A protein surface that mixes aromatic rings with acidic and basic side chains poses a double problem: a binder has to cover the nonpolar patches while giving partners to the polar groups it takes out of water. Here the surface belongs to the nucleotidyl transferase AbiEii toxin, from a type IV toxin-antitoxin system of Actinomycetes.

Target sequence: MDPLHARLARLGLEAAAKYGFVLAGGYAVQAHGFLERLSDDVDLFTDVGDPTAFAEAVAAVTEAYRIAGLTVEVDRSGDVFARLSVVDEQGRDAKIEMGCDWRSRPPAFLEIGPVLHPDDAVANKVTTLFGRAAPRDYLDVHAALVSGRYSPDRLLELAAEHDDGFDQGYFAQALEAVDRWPDREYEVYGIGKEQIEAMRQGLRAWAAEILRGGGTR

The starting design is a 63-residue minibinder with two helices: MPKLNDPGYPSLESIRREYRQVKFRAKELAQEGNEAGASRILQRFLFRFEREYPDIELEDLDI

All structures and outcomes here are computed predictions rather than measurements, and real binding may differ.

## Variant 1: R48S+E50R

R48S+E50R, in the binder's second helix, is predicted to destabilize the complex relative to the starting design, the first incumbent. The pair removes a positive charge and reverses a negative one. Neither design has a reliable placement on the target, so contacts cannot explain the loss.

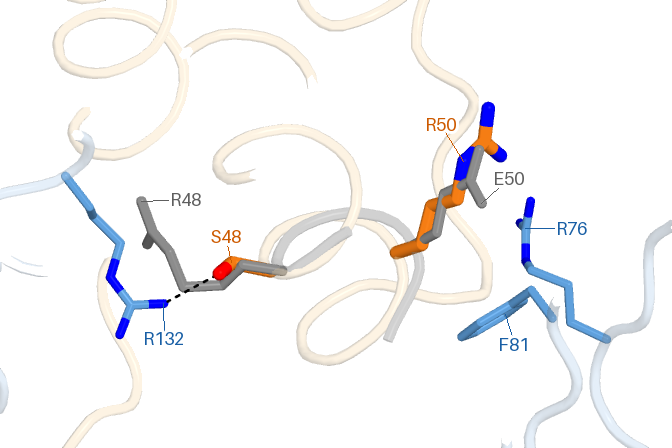
R48S+E50R near target Arg76, Phe81 and Arg132, with the old binder laid onto the new pose, old side chains in gray, new ones in orange and target residues in blue. Here and below, any dashes link polar atoms that lie close in one sampled model; the text goes by what most predictions agree on, which may be fewer bonds.

## Variant 2: L46N+R51K

Predicted binding is reduced by L46N+R51K. The second helix trades a hydrophobic leucine for an amide and an arginine for a lysine, but the binding mode remains too uncertain to interpret.

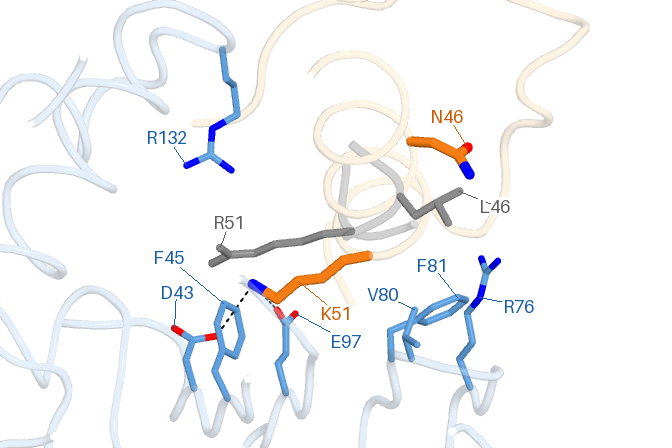
L46N+R51K with target residues including Phe45, Val80, Phe81 and Arg132.

## Variant 3: G8I+R44Y

G8I+R44Y is predicted to destabilize the complex. A branched residue replaces a flexible glycine in the binder's opening loop, and a ring replaces a charge in the second helix. No trustworthy interface emerges.

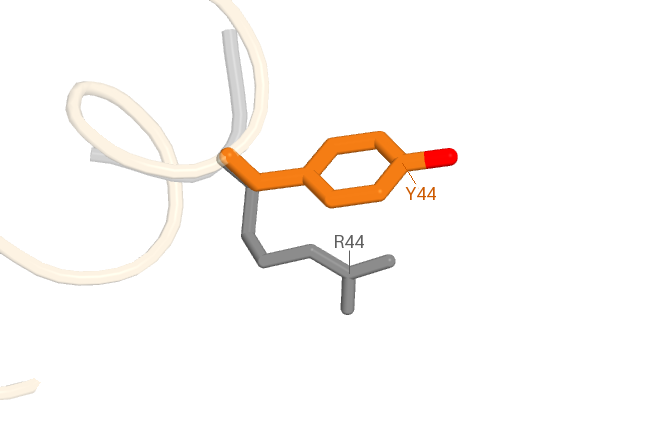
R44Y, with the old binder laid onto the new pose and no target residue close enough to draw.

## Variant 4: E50D+E52Q

With E50D+E52Q, predicted binding is reduced. Shortening one acid in the second helix and neutralizing another leaves the binder's position unresolved.

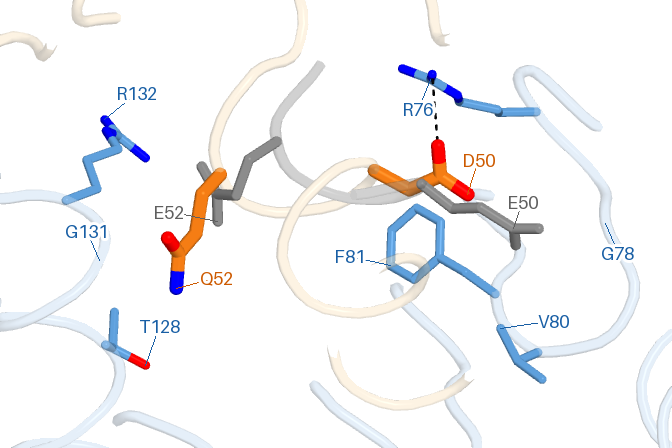
E50D+E52Q near target Arg76, Val80, Phe81 and Arg132.

## Variant 5: R40L+R51F+P54E

R40L+R51F+P54E also reduces predicted binding. Two arginines in the second helix become hydrophobic and the following loop gains an acid, yet the added nonpolar surface does not settle the binder onto the target.

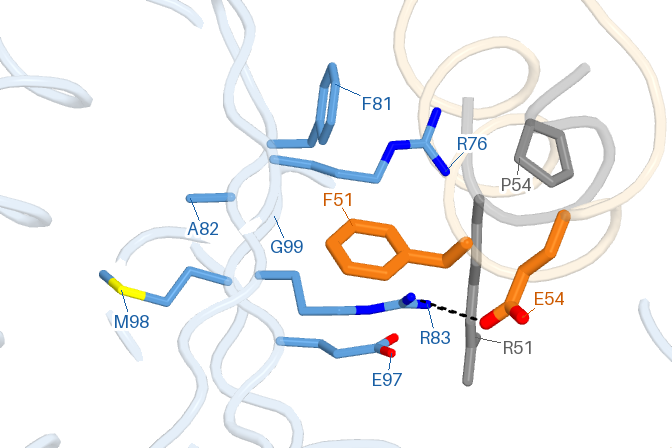
R51F+P54E beside target Arg76, Phe81, Arg83 and Glu97.

## Variant 6: M1D+Q43M

M1D+Q43M is predicted to stabilize the complex and becomes the incumbent. The binder now takes a defined position, with its Met43, in the second helix, resting against target Cys100. Its terminal Asp1 makes no lasting contact. Methionine plausibly suits this spot better than polar glutamine, although the two replacements are not tested separately.

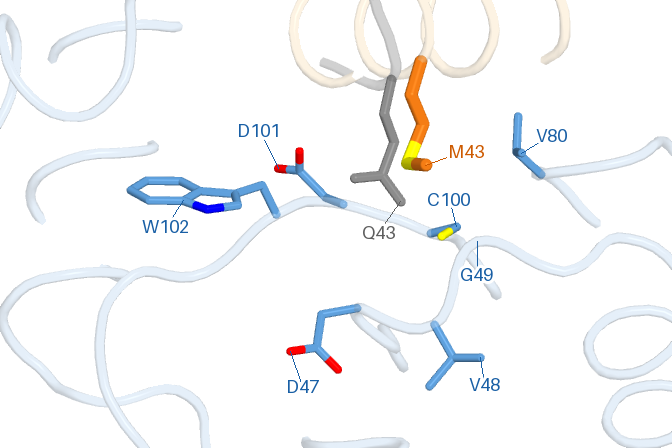
Q43M among target Gly49, Val80, Cys100 and Trp102.

## Variant 7: R44N+Y53D

Predicted binding is sharply reduced by R44N+Y53D. In the incumbent, binder Arg44 forms a salt bridge with target Asp101 and a hydrogen bond to the backbone of target His162, while the binder's loop residue Tyr53 has no steady partner. The variant loses its defined placement. Asparagine is neutral and probably too short to stand in for arginine, though the new loop acid may contribute.

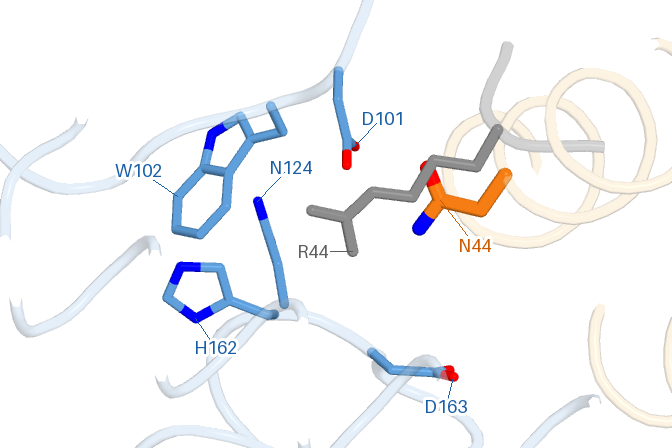
R44N with target Asp101, Trp102, His162 and Asp163.

## Variant 8: R44K+R51F+P54I

R44K+R51F+P54I is predicted to destabilize the complex greatly. Beforehand, binder Arg51 lies against target Phe81, close to the like charge of target Arg132, and binder Pro54 touches target Arg76. Afterward, no dependable interface remains. Keeping a positive charge at position 44 and removing the apparent repulsion at 51 are not enough in this combination.

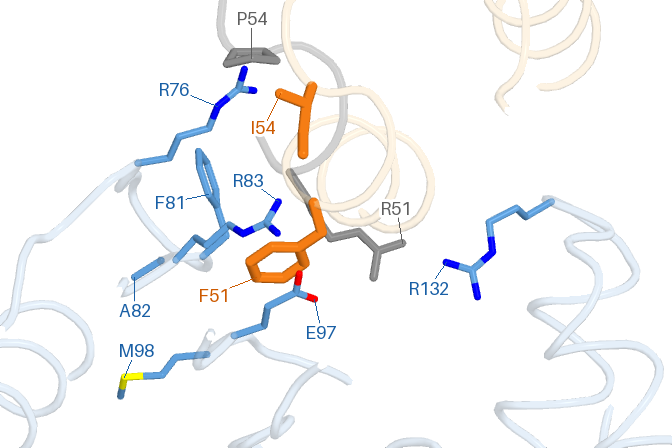
R51F+P54I near target Arg76, Phe81 and Arg132.

## Variant 9: F47Y+E52R

F47Y+E52R reduces predicted binding. Binder Phe47, in the second helix, sits against target Phe45, Val80, Phe81 and Gly99, and binder Glu52 forms a salt bridge with target Arg132. The variant cannot be placed reliably. A hydroxyl may be costly to bury in that nonpolar patch, and an arginine at 52 may repel Arg132.

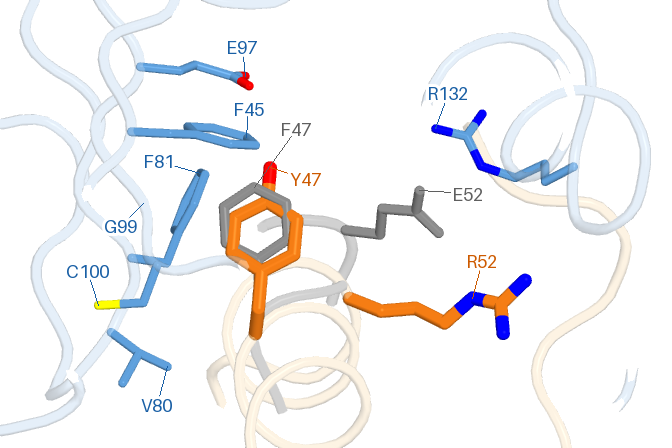
F47Y+E52R with target Phe45, Val80, Phe81 and Arg132.

## Variant 10: R25H+R40P+E52Q

A large reduction in predicted binding follows R25H+R40P+E52Q. In the incumbent, Arg25 of the first helix pairs with target Asp164, Arg40 leans on target Trp102, and Glu52 pairs with target Arg132. The variant gives up the charges behind these salt bridges, and its placement becomes uncertain. Proline, which lacks a backbone NH, may also distort the second helix.

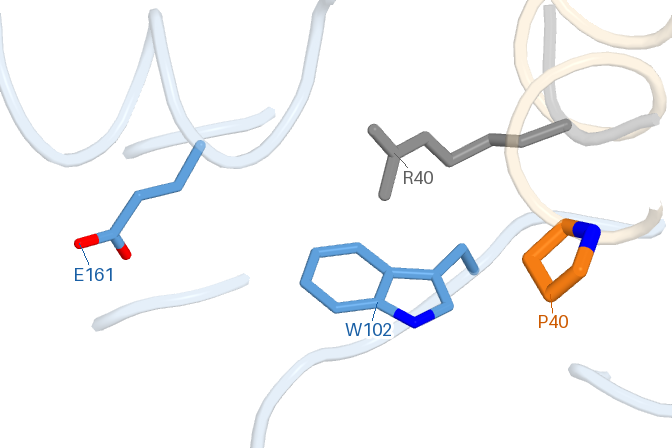
R40P next to target Trp102 and Glu161.

## Variant 11: L29Y+R40Y+F47W

L29Y+R40Y+F47W is predicted to destabilize the complex severely. Binder Leu29, in the first helix, only grazes target Asp164, whereas binder Arg40 and Phe47 are seated on the target. With large rings at all three positions, no clear binding mode survives. Tryptophan may be too bulky for the space phenylalanine fills.

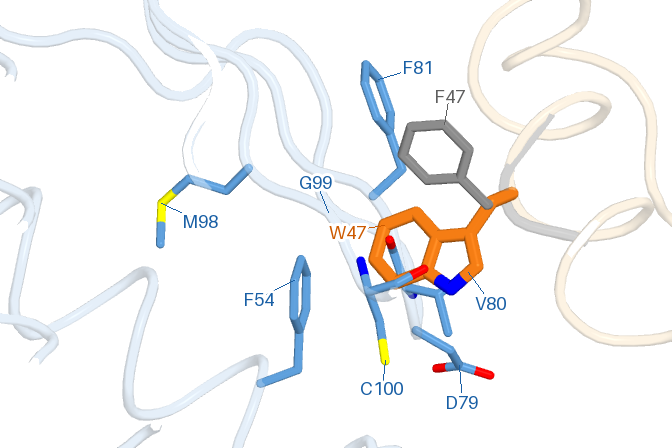
F47W, with the variant laid onto the earlier design's pose, near target Val80, Phe81, Gly99 and Cys100.

## Variant 12: N5I+F47W+R51E

Predicted binding is much reduced with N5I+F47W+R51E. Binder Asn5, in the opening loop, has no persistent contact, so suspicion falls on positions 47 and 51, both of which meet target Phe81 in the incumbent. Crowding by tryptophan is again plausible, but the variant's position is too uncertain to confirm it.

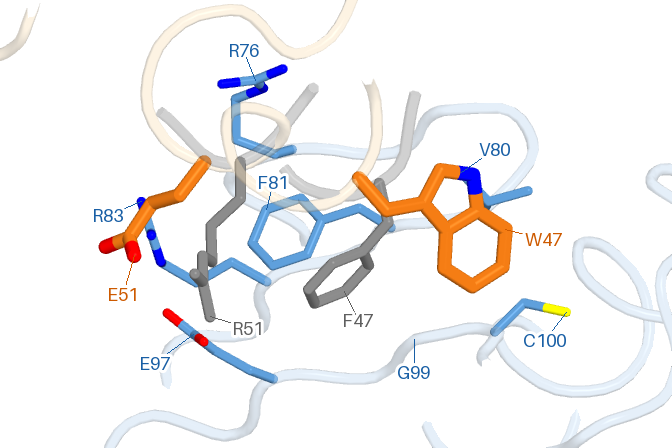
F47W+R51E, with the variant laid onto the earlier design's pose, near target Val80, Phe81 and Glu97.

## Variant 13: R17E+E18H+E52N

R17E+E18H+E52N is predicted to stabilize the complex greatly and becomes the incumbent. The binder shifts, and two previously idle positions in its first helix engage. Glu17 lies against target Tyr170, while His18 fits against target Phe130, Asp163 and Gly165 and hydrogen bonds to Asp163. Histidine can donate a hydrogen bond to an acid that glutamate would repel, which may explain part of the gain. Binder Asn52 still touches target Arg132, without the salt bridge.

Elsewhere, binder Tyr9 gains contact with target Phe130 and Ala133 and a hydrogen bond to the Phe130 backbone. The salt bridges from binder Arg25 to target Asp164 and from binder Arg44 to target Asp101 disappear, as does the contact of binder Met43 with target Cys100, so these appear dispensable in the new arrangement.

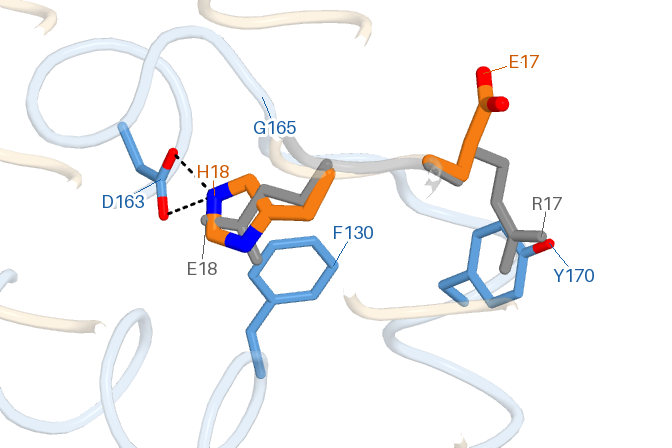
R17E+E18H with target Phe130, Asp163, Gly165 and Tyr170, the old binder laid onto the new pose.

## Variant 14: Y9W+P10W+E17L

Y9W+P10W+E17L strongly reduces predicted binding. Tyr9, in the binder's opening loop, nestles among target Phe130, Ala133, Tyr170, Gln173 and Ala174, but tryptophan keeps only the alanines and loses the backbone hydrogen bond. Where binder Pro10 touches target Arg132, Trp10 meets target Phe130 and Gly131 and bonds to the Phe130 backbone.

Binder Leu17 and Ser14 lose touch with target Tyr170, and binder His18 loses its Phe130 contact and its bond to target Asp163. The bulkier loop may be displacing the first helix.

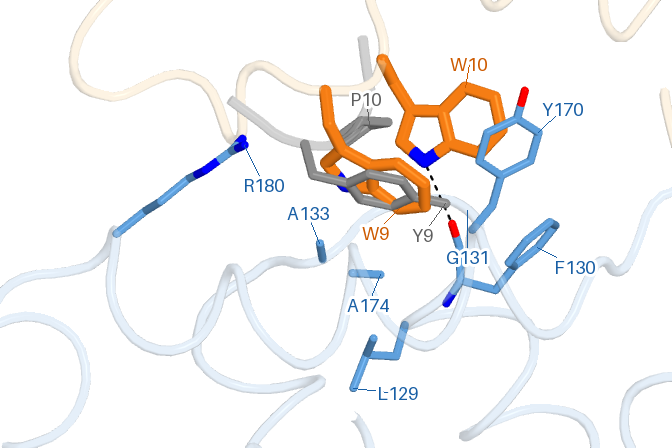
Y9W+P10W among target Phe130, Gly131, Ala133, Tyr170 and Ala174.

## Variant 15: Y9F+R51I

Y9F+R51I is predicted to destabilize the complex markedly. Lacking the hydroxyl, binder Phe9 makes no backbone hydrogen bond and retains only target Ala133 and Ala174. Binder Ile51 contacts target Phe45 and Phe81 but gives up arginine's hydrogen bond to target Thr128.

Binder Arg44 switches its salt bridge from target Asp164 to Asp101, and the first helix loses contacts with target Tyr170 and Asp163. The lost hydrogen bonds may help hold the binder in register, though neither replacement is isolated.

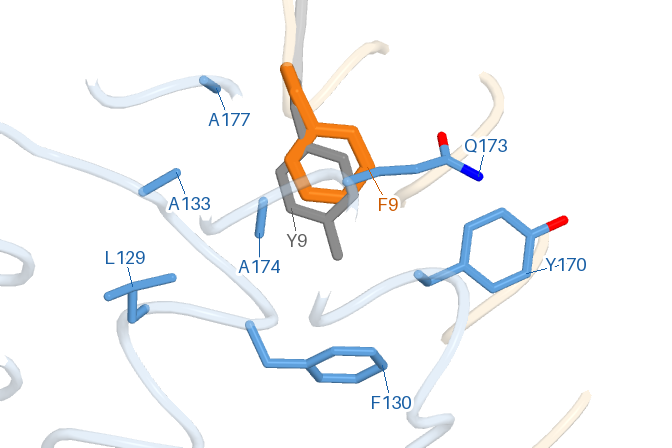
Y9F with target Phe130, Ala133, Tyr170, Gln173 and Ala174.

## Variant 16: S14Q+I41S

Predicted binding is improved by S14Q+I41S, and both replacements are kept. In the first helix, Gln14 preserves serine's contact with target Tyr170 and reaches far enough to hydrogen bond to target Gln173. In the second, Ser41 hydrogen bonds to target Asp164, where isoleucine offers only nonpolar surface. Either could account for the gain.

Binder Tyr9 adds a bond to the backbone of target Tyr170, and binder Pro10 and Arg44 settle against target Gly131 and His162, respectively. Binder Glu50 and Tyr53 lose their packing against target Phe81 and Gly131.

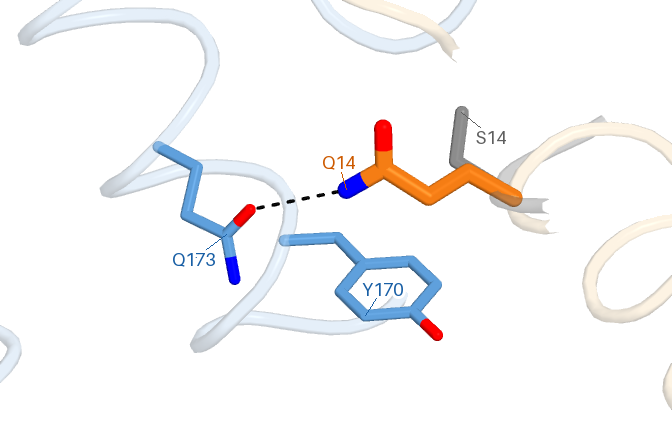
S14Q beside target Tyr170 and Gln173.

## What this target asks of a binder

The best design is variant 16, carrying M1D+S14Q+R17E+E18H+I41S+Q43M+E52N. Its predicted binding is greatly improved over the start, and its interface is modelled with confidence.

Final sequence: DPKLNDPGYPSLEQIREHYRQVKFRAKELAQEGNEAGASRSLMRFLFRFERNYPDIELEDLDI

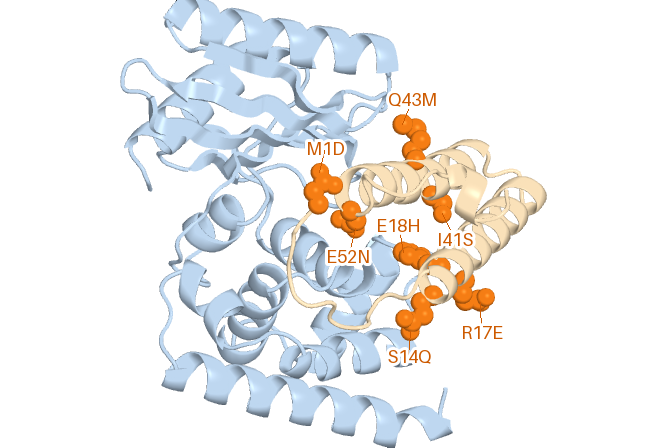
The whole final complex, with the target in pale blue, the binder in pale orange and side chains that differ from the start as orange spheres.

The predictions favor two aromatic anchors on the binder. Tyrosine at 9 combines packing with hydrogen bonds to the backbones of target Phe130 and Tyr170, and phenylalanine at 47 covers the patch around target Phe45, Val80 and Phe81. Binder Met43 and Leu46 extend the nonpolar surface onto target Gly49 and Val80.

Between the anchors, the target's acidic Asp101, Asp163 and Asp164 favor hydrogen bond donors and positive charges, supplied by binder His18, Ser41, Arg44 and Arg48. Binder Gln14 and Glu17 lay long polar side chains against target Tyr170, and binder Arg51 both touches target Phe81 and bonds to target Thr128.

The predictions disfavor other rings at binder positions 9 and 47, proline within the second helix, and replacing Arg40, Arg44 or Arg51, even though the last sits near a like charge. Every variant combines replacements, so each preference for a single position remains an inference.